# Shaping a minibinder against a Sphingomonas DUF6491 protein

Our target is a DUF6491 family protein from an unclassified Sphingomonas. Its binding site is a largely hydrophobic surface of valine-rich strands, bordered by loops rich in proline and glycine.

The target sequence: MRILLLAPIALLAVATGADSQSRPDELARATAGRIAGKPVSCVDPRLVDGPTVVGKQTLIYRQGRGRVWVNTLPEECLGLRFNAVPVVEMLNGEMCRNDSFTPVSPGAIPGGRCRLGSFTPYDRPKR

Our starting design, a helical minibinder of 65 residues: SSDEYELRNLQRVLQMVESVKMSREELERLREFLQNLAKNYPEDSPVYSLIQQIIKKIEELLAAQ

Predicted structure:
Amino acid sequence: MRILLLAPIALLAVATGADSQSRPDELARATAGRIAGKPVSCVDPRLVDGPTVVGKQTLIYRQGRGRVWVNTLPEECLGLRFNAVPVVEMLNGEMCRNDSFTPVSPGAIPGGRCRLGSFTPYDRPKR
Amino acid sequence: SSDEYELRNLQRVLQMVESVKMSREELERLREFLQNLAKNYPEDSPVYSLIQQIIKKIEELLAAQ
């Protein structure tokens, strides 16, 4: 009766330390466990909370507990800091792709206009 | 109404003005932006009223400097 000793393969836990210079994973955390759907042009602003600024070109809105909307701007938005308030000019009571907004934040001078991109829904898989 | 989203965001601007020390230049530029933004709303709308409230707060801060 030959007992084969299998050496345990040590799991290399690559702990990527969170460096103080970067917060790249805010989008990844918001969309974790969710699957991207088809982008849409407009969302109902009454149904969403946010936005959360996660970079110079990315906004996140939450809709209830299940859905996250990711809006990737067509261009980098100067003044879109993590603490900025995007003041959106809505035409028809909907918040749509290409709607103009101005980011308002301490240390940034208001006046640059930016544009929303499309809204990509991220949903949890249905059971 | 669609005004709820705009009101929430403008309330965040008011809280920023009340809680963060801003320079004279920042306050003057923000006032100018808000004065122009107000032109997009009817004078009897809640959004217009909140914009004017923020402008008034800015003017108080400028006078205290």
């Amino acid at each position: 009766m030959r007992i084969l000793l299998l050496a345990p393969i040590a799991l290399l836990a690559v702990a990527t330390g969170a460096d103080s210079q970067s917060r790249p994973d805010e989008l990844a955390r918001a969309t974790a466990g969710r699957i991207a759907g088809k982008p849409v042009s407009c969302v109902d602003p009454r149904l969403v909370d946010g936005p959360t600024v996660v970079g110079k070109q990315t906004l996140i809105y939450r809709q209830g507990r299940g859905r996250v909307w990711v809006n990737t701007l067509p261009e980098e938005c100067l003044g879109l800091r993590f603490n900025a308030v995007p003041v959106v000019e809505m035409l028809n009571g909907e918040m749509c792709r290409n709607d103009s907004f101005t980011p308002v934040s301490p240390g940034a001078i208001p006046g640059g206009r930016c544009r929303l991109g499309s809204f990509t829904p991220y949903d949890r898989p249905k059971r | 109404s669609s005004d709820e989203y705009e009101l929430r965001n403008l309330q965040r601007v008011l809280q920023m003005v009340e809680s963060v020390k801003m320079s004279r230049e920042e306050l003057e530029r923000l006032r100018e932006f808000l004065q122009n933004l107000a032109k997009n709303y009817p004078e009897d709308s809640p959004v217009y009223s909140l914009i004017q409230q923020i402008i008034k707060k800015i003017e108080e801060l400028l006078a205290a400097q």

Every structure and binding outcome here is a computed prediction, and nothing has been measured.

On the binder's first helix, Tyr5 nestles among target Pro45, Pro51, Val88, Met90 and Met95 and hydrogen-bonds to Tyr61. Further along, binder Arg12, Val13 and Met16 cover target Val85 and Val104. A loop and the second helix meet the target loop from Pro106 to Pro110. We compare each step with the incumbent, the best design so far.

## The second helix and the valine patch

We begin with Leu30Asn. Carrying it, the binder is predicted to bind far worse than the incumbent. Leu30 rests against target Pro110, whereas the asparagine variant finds no reliable binding position. A small polar group probably cannot replace leucine's hydrophobic packing.

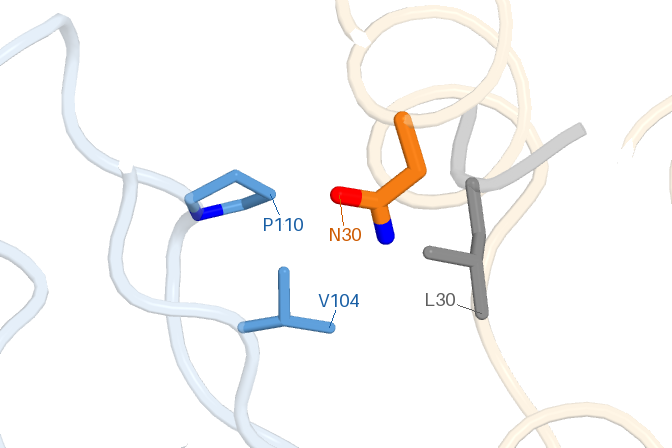
Leu30Asn beside target Val104 and Pro110, with the old side chain gray, the new one orange and target residues blue. Each close-up shows one of several predicted models, with close polar atoms joined by dashes; a bond that most other predictions lack is treated as absent in the text.

Next is Leu30Phe. Note that it is expected to weaken the complex, though less severely. Again the binder's placement is uncertain. Phenylalanine is hydrophobic too, so size and shape seem to matter near target Pro110. We keep leucine.

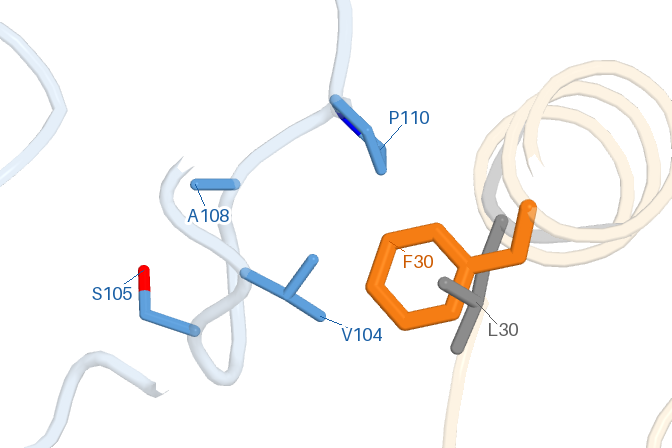
Leu30Phe with target Val104, Ser105, Ala108 and Pro110.

Met16Gly with Glu26Asp appears highly detrimental to predicted binding. Met16 lies across target Val104, Ser105 and Pro106, while Glu26 hydrogen-bonds to the backbone of target Gly107. The variant has no dependable pose. Glycine removes a side chain and loosens helices, and aspartate has less reach, so either could be responsible.

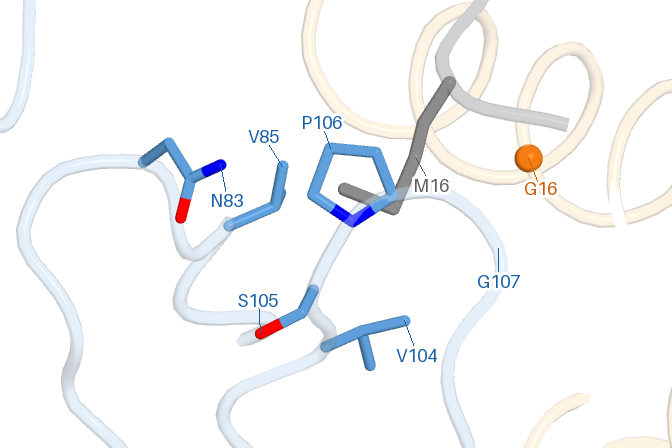
Met16Gly with target Val85, Val104, Ser105 and Pro106.

Carrying Val13Ile and Tyr48Trp, the binder is predicted to bind better, and this becomes our incumbent. Isoleucine touches the same target residues as valine, Val85 and Val104, perhaps filling the space more fully. Binder Leu37 also gains contact with target Val87. Position 48, on the third helix, makes no lasting target contact before or after, but we cannot exclude an indirect contribution.

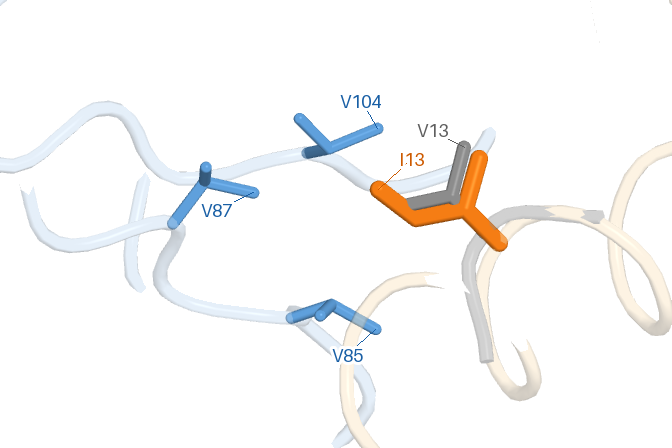
Val13Ile with target Val85, Val87 and Val104.

Now Leu37Pro, which is expected to weaken the complex greatly. Leucine's contact with target Val87 disappears. Proline also lacks the backbone hydrogen that a helix uses for bonding, so it may distort the second helix.

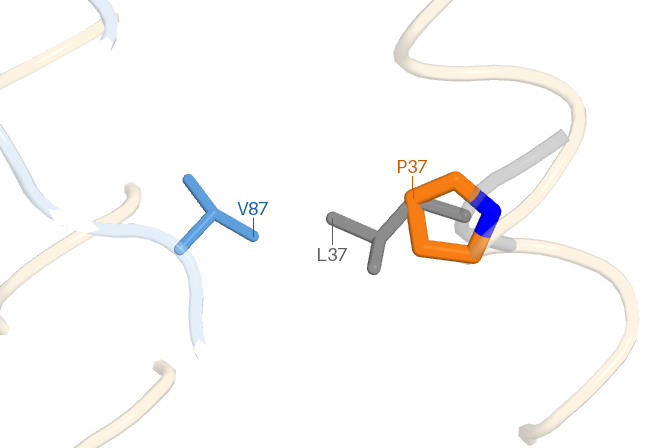
Leu37Pro beside target Val87.

Leu30Gln appears strongly detrimental to modelled binding. In this incumbent Leu30 only grazes target Val104, yet glutamine leaves the binder without a convincing placement. So slight a contact hardly explains the loss; leucine may instead support the binder's own fold.

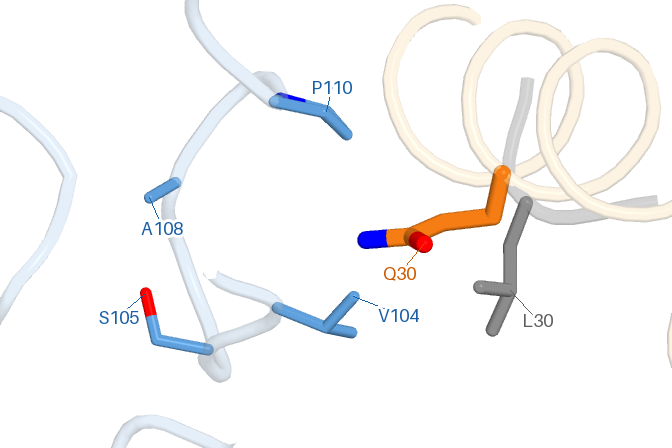
Leu30Gln with target Val104, Ser105, Ala108 and Pro110.

Carrying Arg12Val and Arg29Leu, the binder is predicted to bind far worse. The arginines lie against target Val85 and Ile109 respectively, and with their replacements no clear pose emerges. Losing long, charged side chains may matter, but this step cannot separate the two positions.

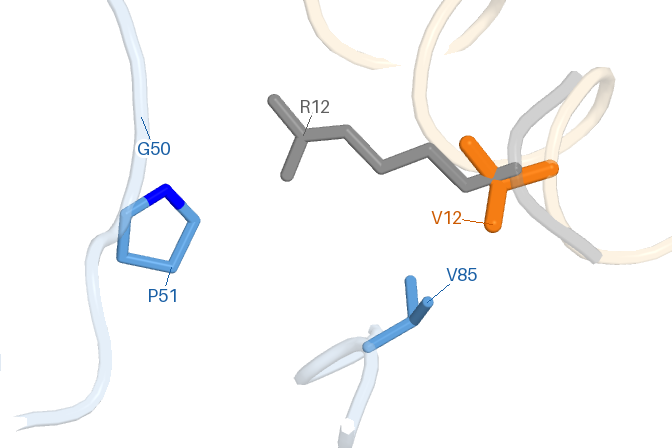
Arg12Val with target Gly50, Pro51 and Val85.

## The binder's loop and first helix

Consider Met22Tyr. It is expected to strengthen the complex, and we carry it forward. Methionine has no consistent target contact, whereas tyrosine sits against target Gly107 and hydrogen-bonds to its backbone. Glycine leaves its backbone accessible, which plausibly suits a flat ring tipped with a hydroxyl. Binder Glu26 trades its own bond to Gly107 for packing against target Ala108 and Ile109, and binder Met16 now reaches target Val85.

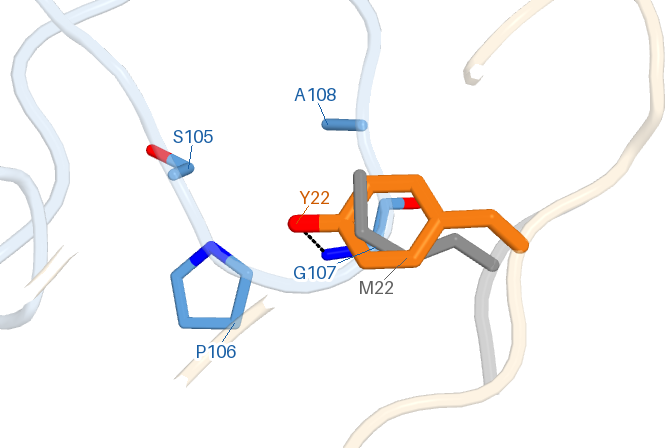
Met22Tyr with target Ser105, Pro106, Gly107 and Ala108.

Arg12Ile with Val20His appears very harmful to predicted binding. Position 12 still touches target Val85, position 20 still touches target Pro106, and binder Tyr22 even gains contact with that proline. The contacts do not explain this loss.

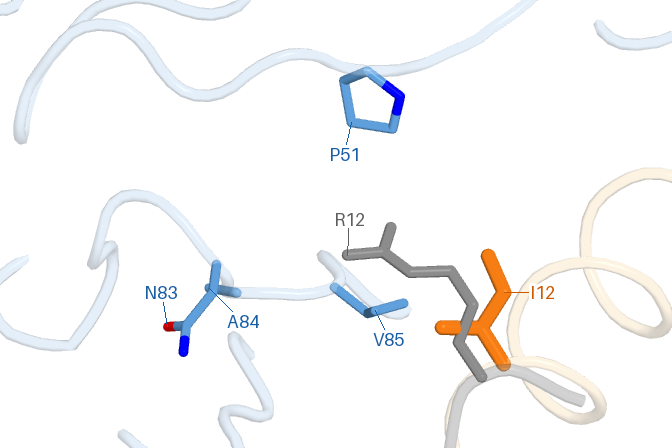
Arg12Ile with target Pro51, Asn83, Ala84 and Val85.

Carrying Arg12Trp alone, the binder is computed to bind far worse. Arginine lies along target Val85, while the tryptophan variant cannot be placed reliably. This step isolates position 12, and suggests that a bulky, rigid ring is a poor substitute for a flexible, charged chain.

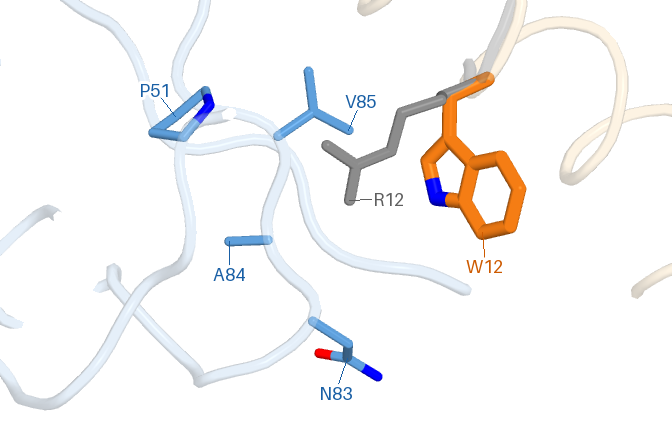
Arg12Trp laid onto the earlier design's pose, with target Pro51, Asn83, Ala84 and Val85.

Next come Arg8Lys and Ile13Pro, together expected to weaken the complex sharply. Arg8's hydrogen bond to the backbone of target Val48 gives way to a lysine salt bridge with target Asp49, and proline keeps isoleucine's partners. Despite new contacts elsewhere, binder Tyr5 loses target Pro51 and Tyr61. Proline may bend the first helix and unseat Tyr5, though the lysine could contribute.

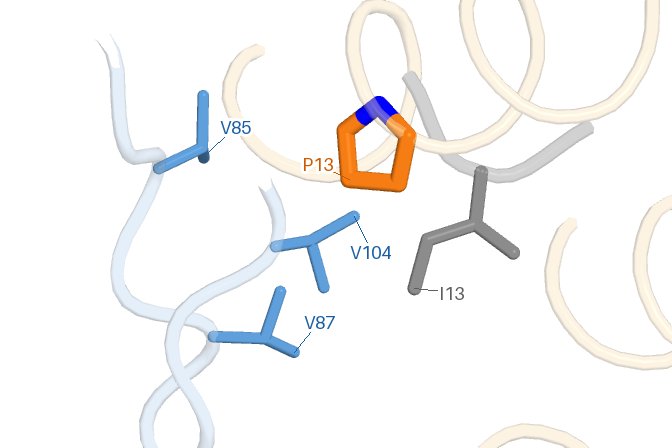
Ile13Pro with target Val85, Val87 and Val104.

## Along the target's strands and flanking loop

Arg12Gln with Phe33Tyr appears severely detrimental to computed binding. Arg12 contacts target Val85, and Phe33 sits among target Val87, Thr102, Val104 and Pro110; the variant has no trustworthy pose. The cost could come from losing a charge, from putting a hydroxyl in a mostly nonpolar patch, or both.

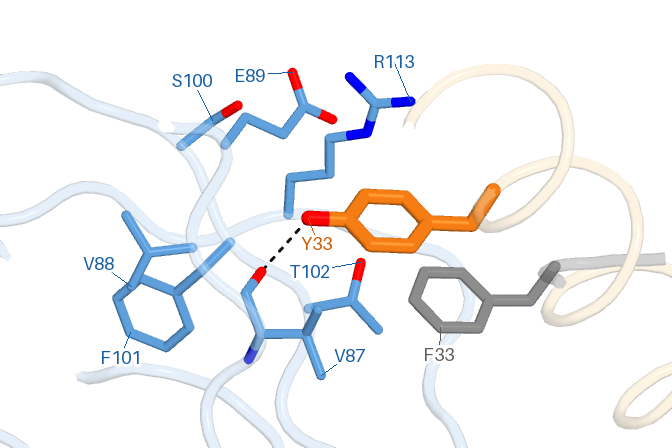
Phe33Tyr with target Val87, Glu89, Thr102 and their neighbours.

Carrying Arg29Ala, the binder is predicted to bind better, giving us a new incumbent. Alanine touches target Ile109 just as arginine does, so contacts alone offer no explanation. Perhaps a small, helix-favoring residue provides that packing without having to immobilize a long chain.

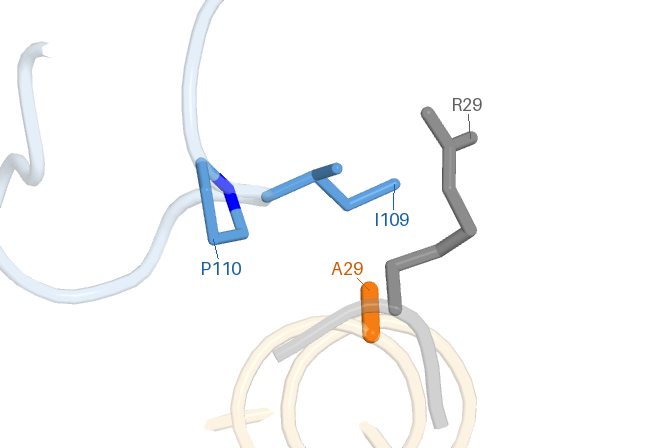
Arg29Ala with target Ile109 and Pro110.

Now Asn9Phe and Tyr22Leu. Note that the pair is expected to weaken the complex greatly. Position 9 shifts from target Val85 to Val87. Leu22 touches target Pro106 and Ile109 but lacks tyrosine's bond to Gly107, which binder Glu26 takes back. Meanwhile binder Tyr5 loses target Tyr61, and binder Ile13 loses target Val104. The new ring may displace the first helix, but either change could be costly.

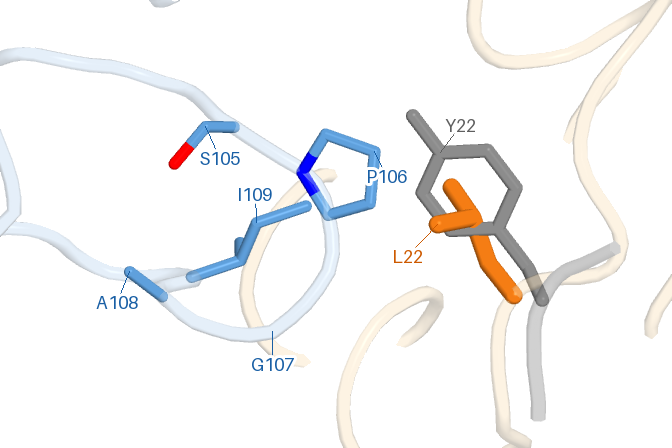
Tyr22Leu with the target loop from Ser105 to Ile109.

Arg12Lys with Val20Glu appears roughly inconsequential for predicted binding, so the incumbent stays. Lysine keeps the contact with target Val85, though not the bond arginine makes in this incumbent to the backbone of target Ala84. Glutamate, like valine, touches target Pro106. Given the other substitutions at 12, we can infer a preference for a long, positive side chain.

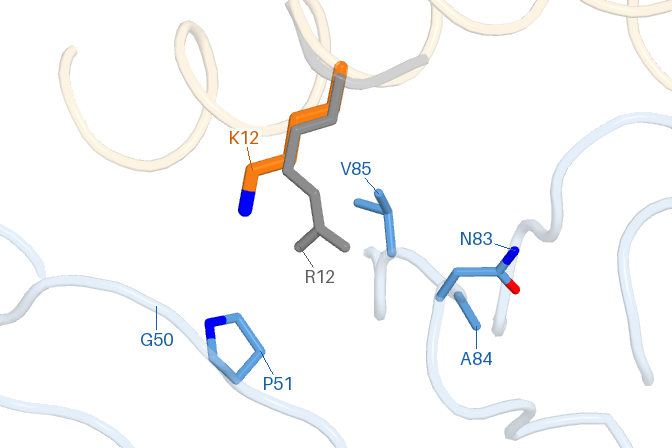
Arg12Lys with target Pro51, Asn83, Ala84 and Val85.

Carrying Glu6Gln and Asn9Ser, the binder is predicted to bind better, and we keep both changes. Glu6 merely brushes target Met90, whereas Gln6 hydrogen-bonds to the backbone of target Val88. Asn9 rests on target Val85, while serine only skims Val85 and Pro86. Binder Ser2 gains target Gly93, and binder Ile13 loses Val85. An amide that can donate a hydrogen bond and a smaller neighbour may help the helix settle, but we cannot divide the credit.

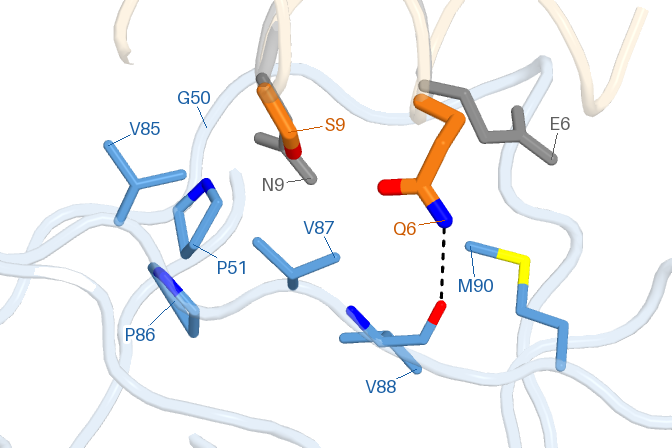
Asn9Ser and Glu6Gln with target Val85, Pro86, Val88 and Met90.

Val20Glu with Leu37Phe is expected to leave the complex about unchanged, and neither is adopted. The positions keep their respective target partners, Pro106 and Val87, and binder Ile13 regains target Val85. Both positions seem to tolerate some variation.

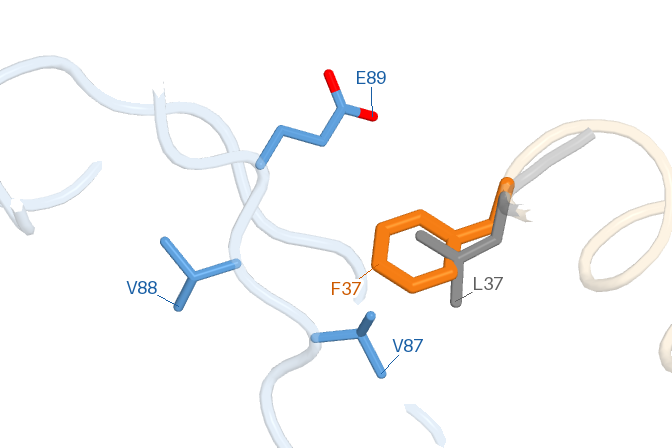
Leu37Phe with target Val87, Val88 and Glu89.

## The interface as a whole

The best design carries Glu6Gln, Asn9Ser, Val13Ile, Met22Tyr, Arg29Ala and Tyr48Trp. It is predicted to bind far better than the start, with a confidently modelled interface.

Its sequence: SSDEYQLRSLQRILQMVESVKYSREELEALREFLQNLAKNYPEDSPVWSLIQQIIKKIEELLAAQ

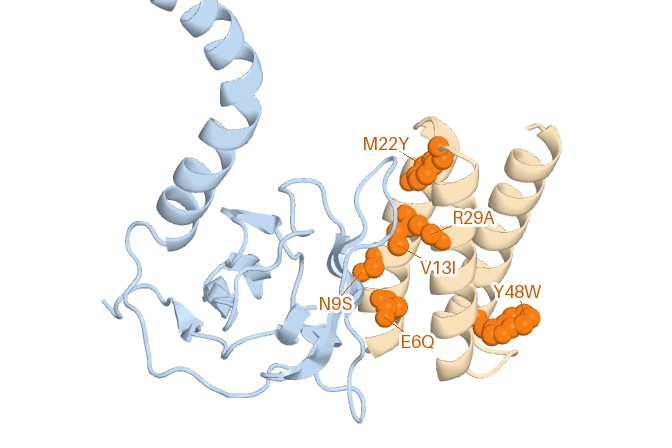
The final complex, with the target pale blue, the binder pale orange and side chains that differ from the start as orange spheres.

So what does this target want? The predictions favor hydrophobic cover for its valines, supplied by binder Ile13, Met16, Phe33 and Leu37. Binder Tyr5 looks like an aromatic anchor beside target Tyr61, although no step changes it. Around this core, the favored design hydrogen-bonds to the target's backbone through Gln6, Arg8 and Tyr22.

The predictions also favor a long, positive side chain at binder position 12, alanine at 29, leucine at 30 and, alongside Gln6, a small residue at 9. They argue against proline in the contacting helices, polar amides or an aromatic ring at 30, and tryptophan at 12. Less certainly, because the changes come in pairs, they discourage other uncharged residues at 12, glycine at 16 and bulk at 9.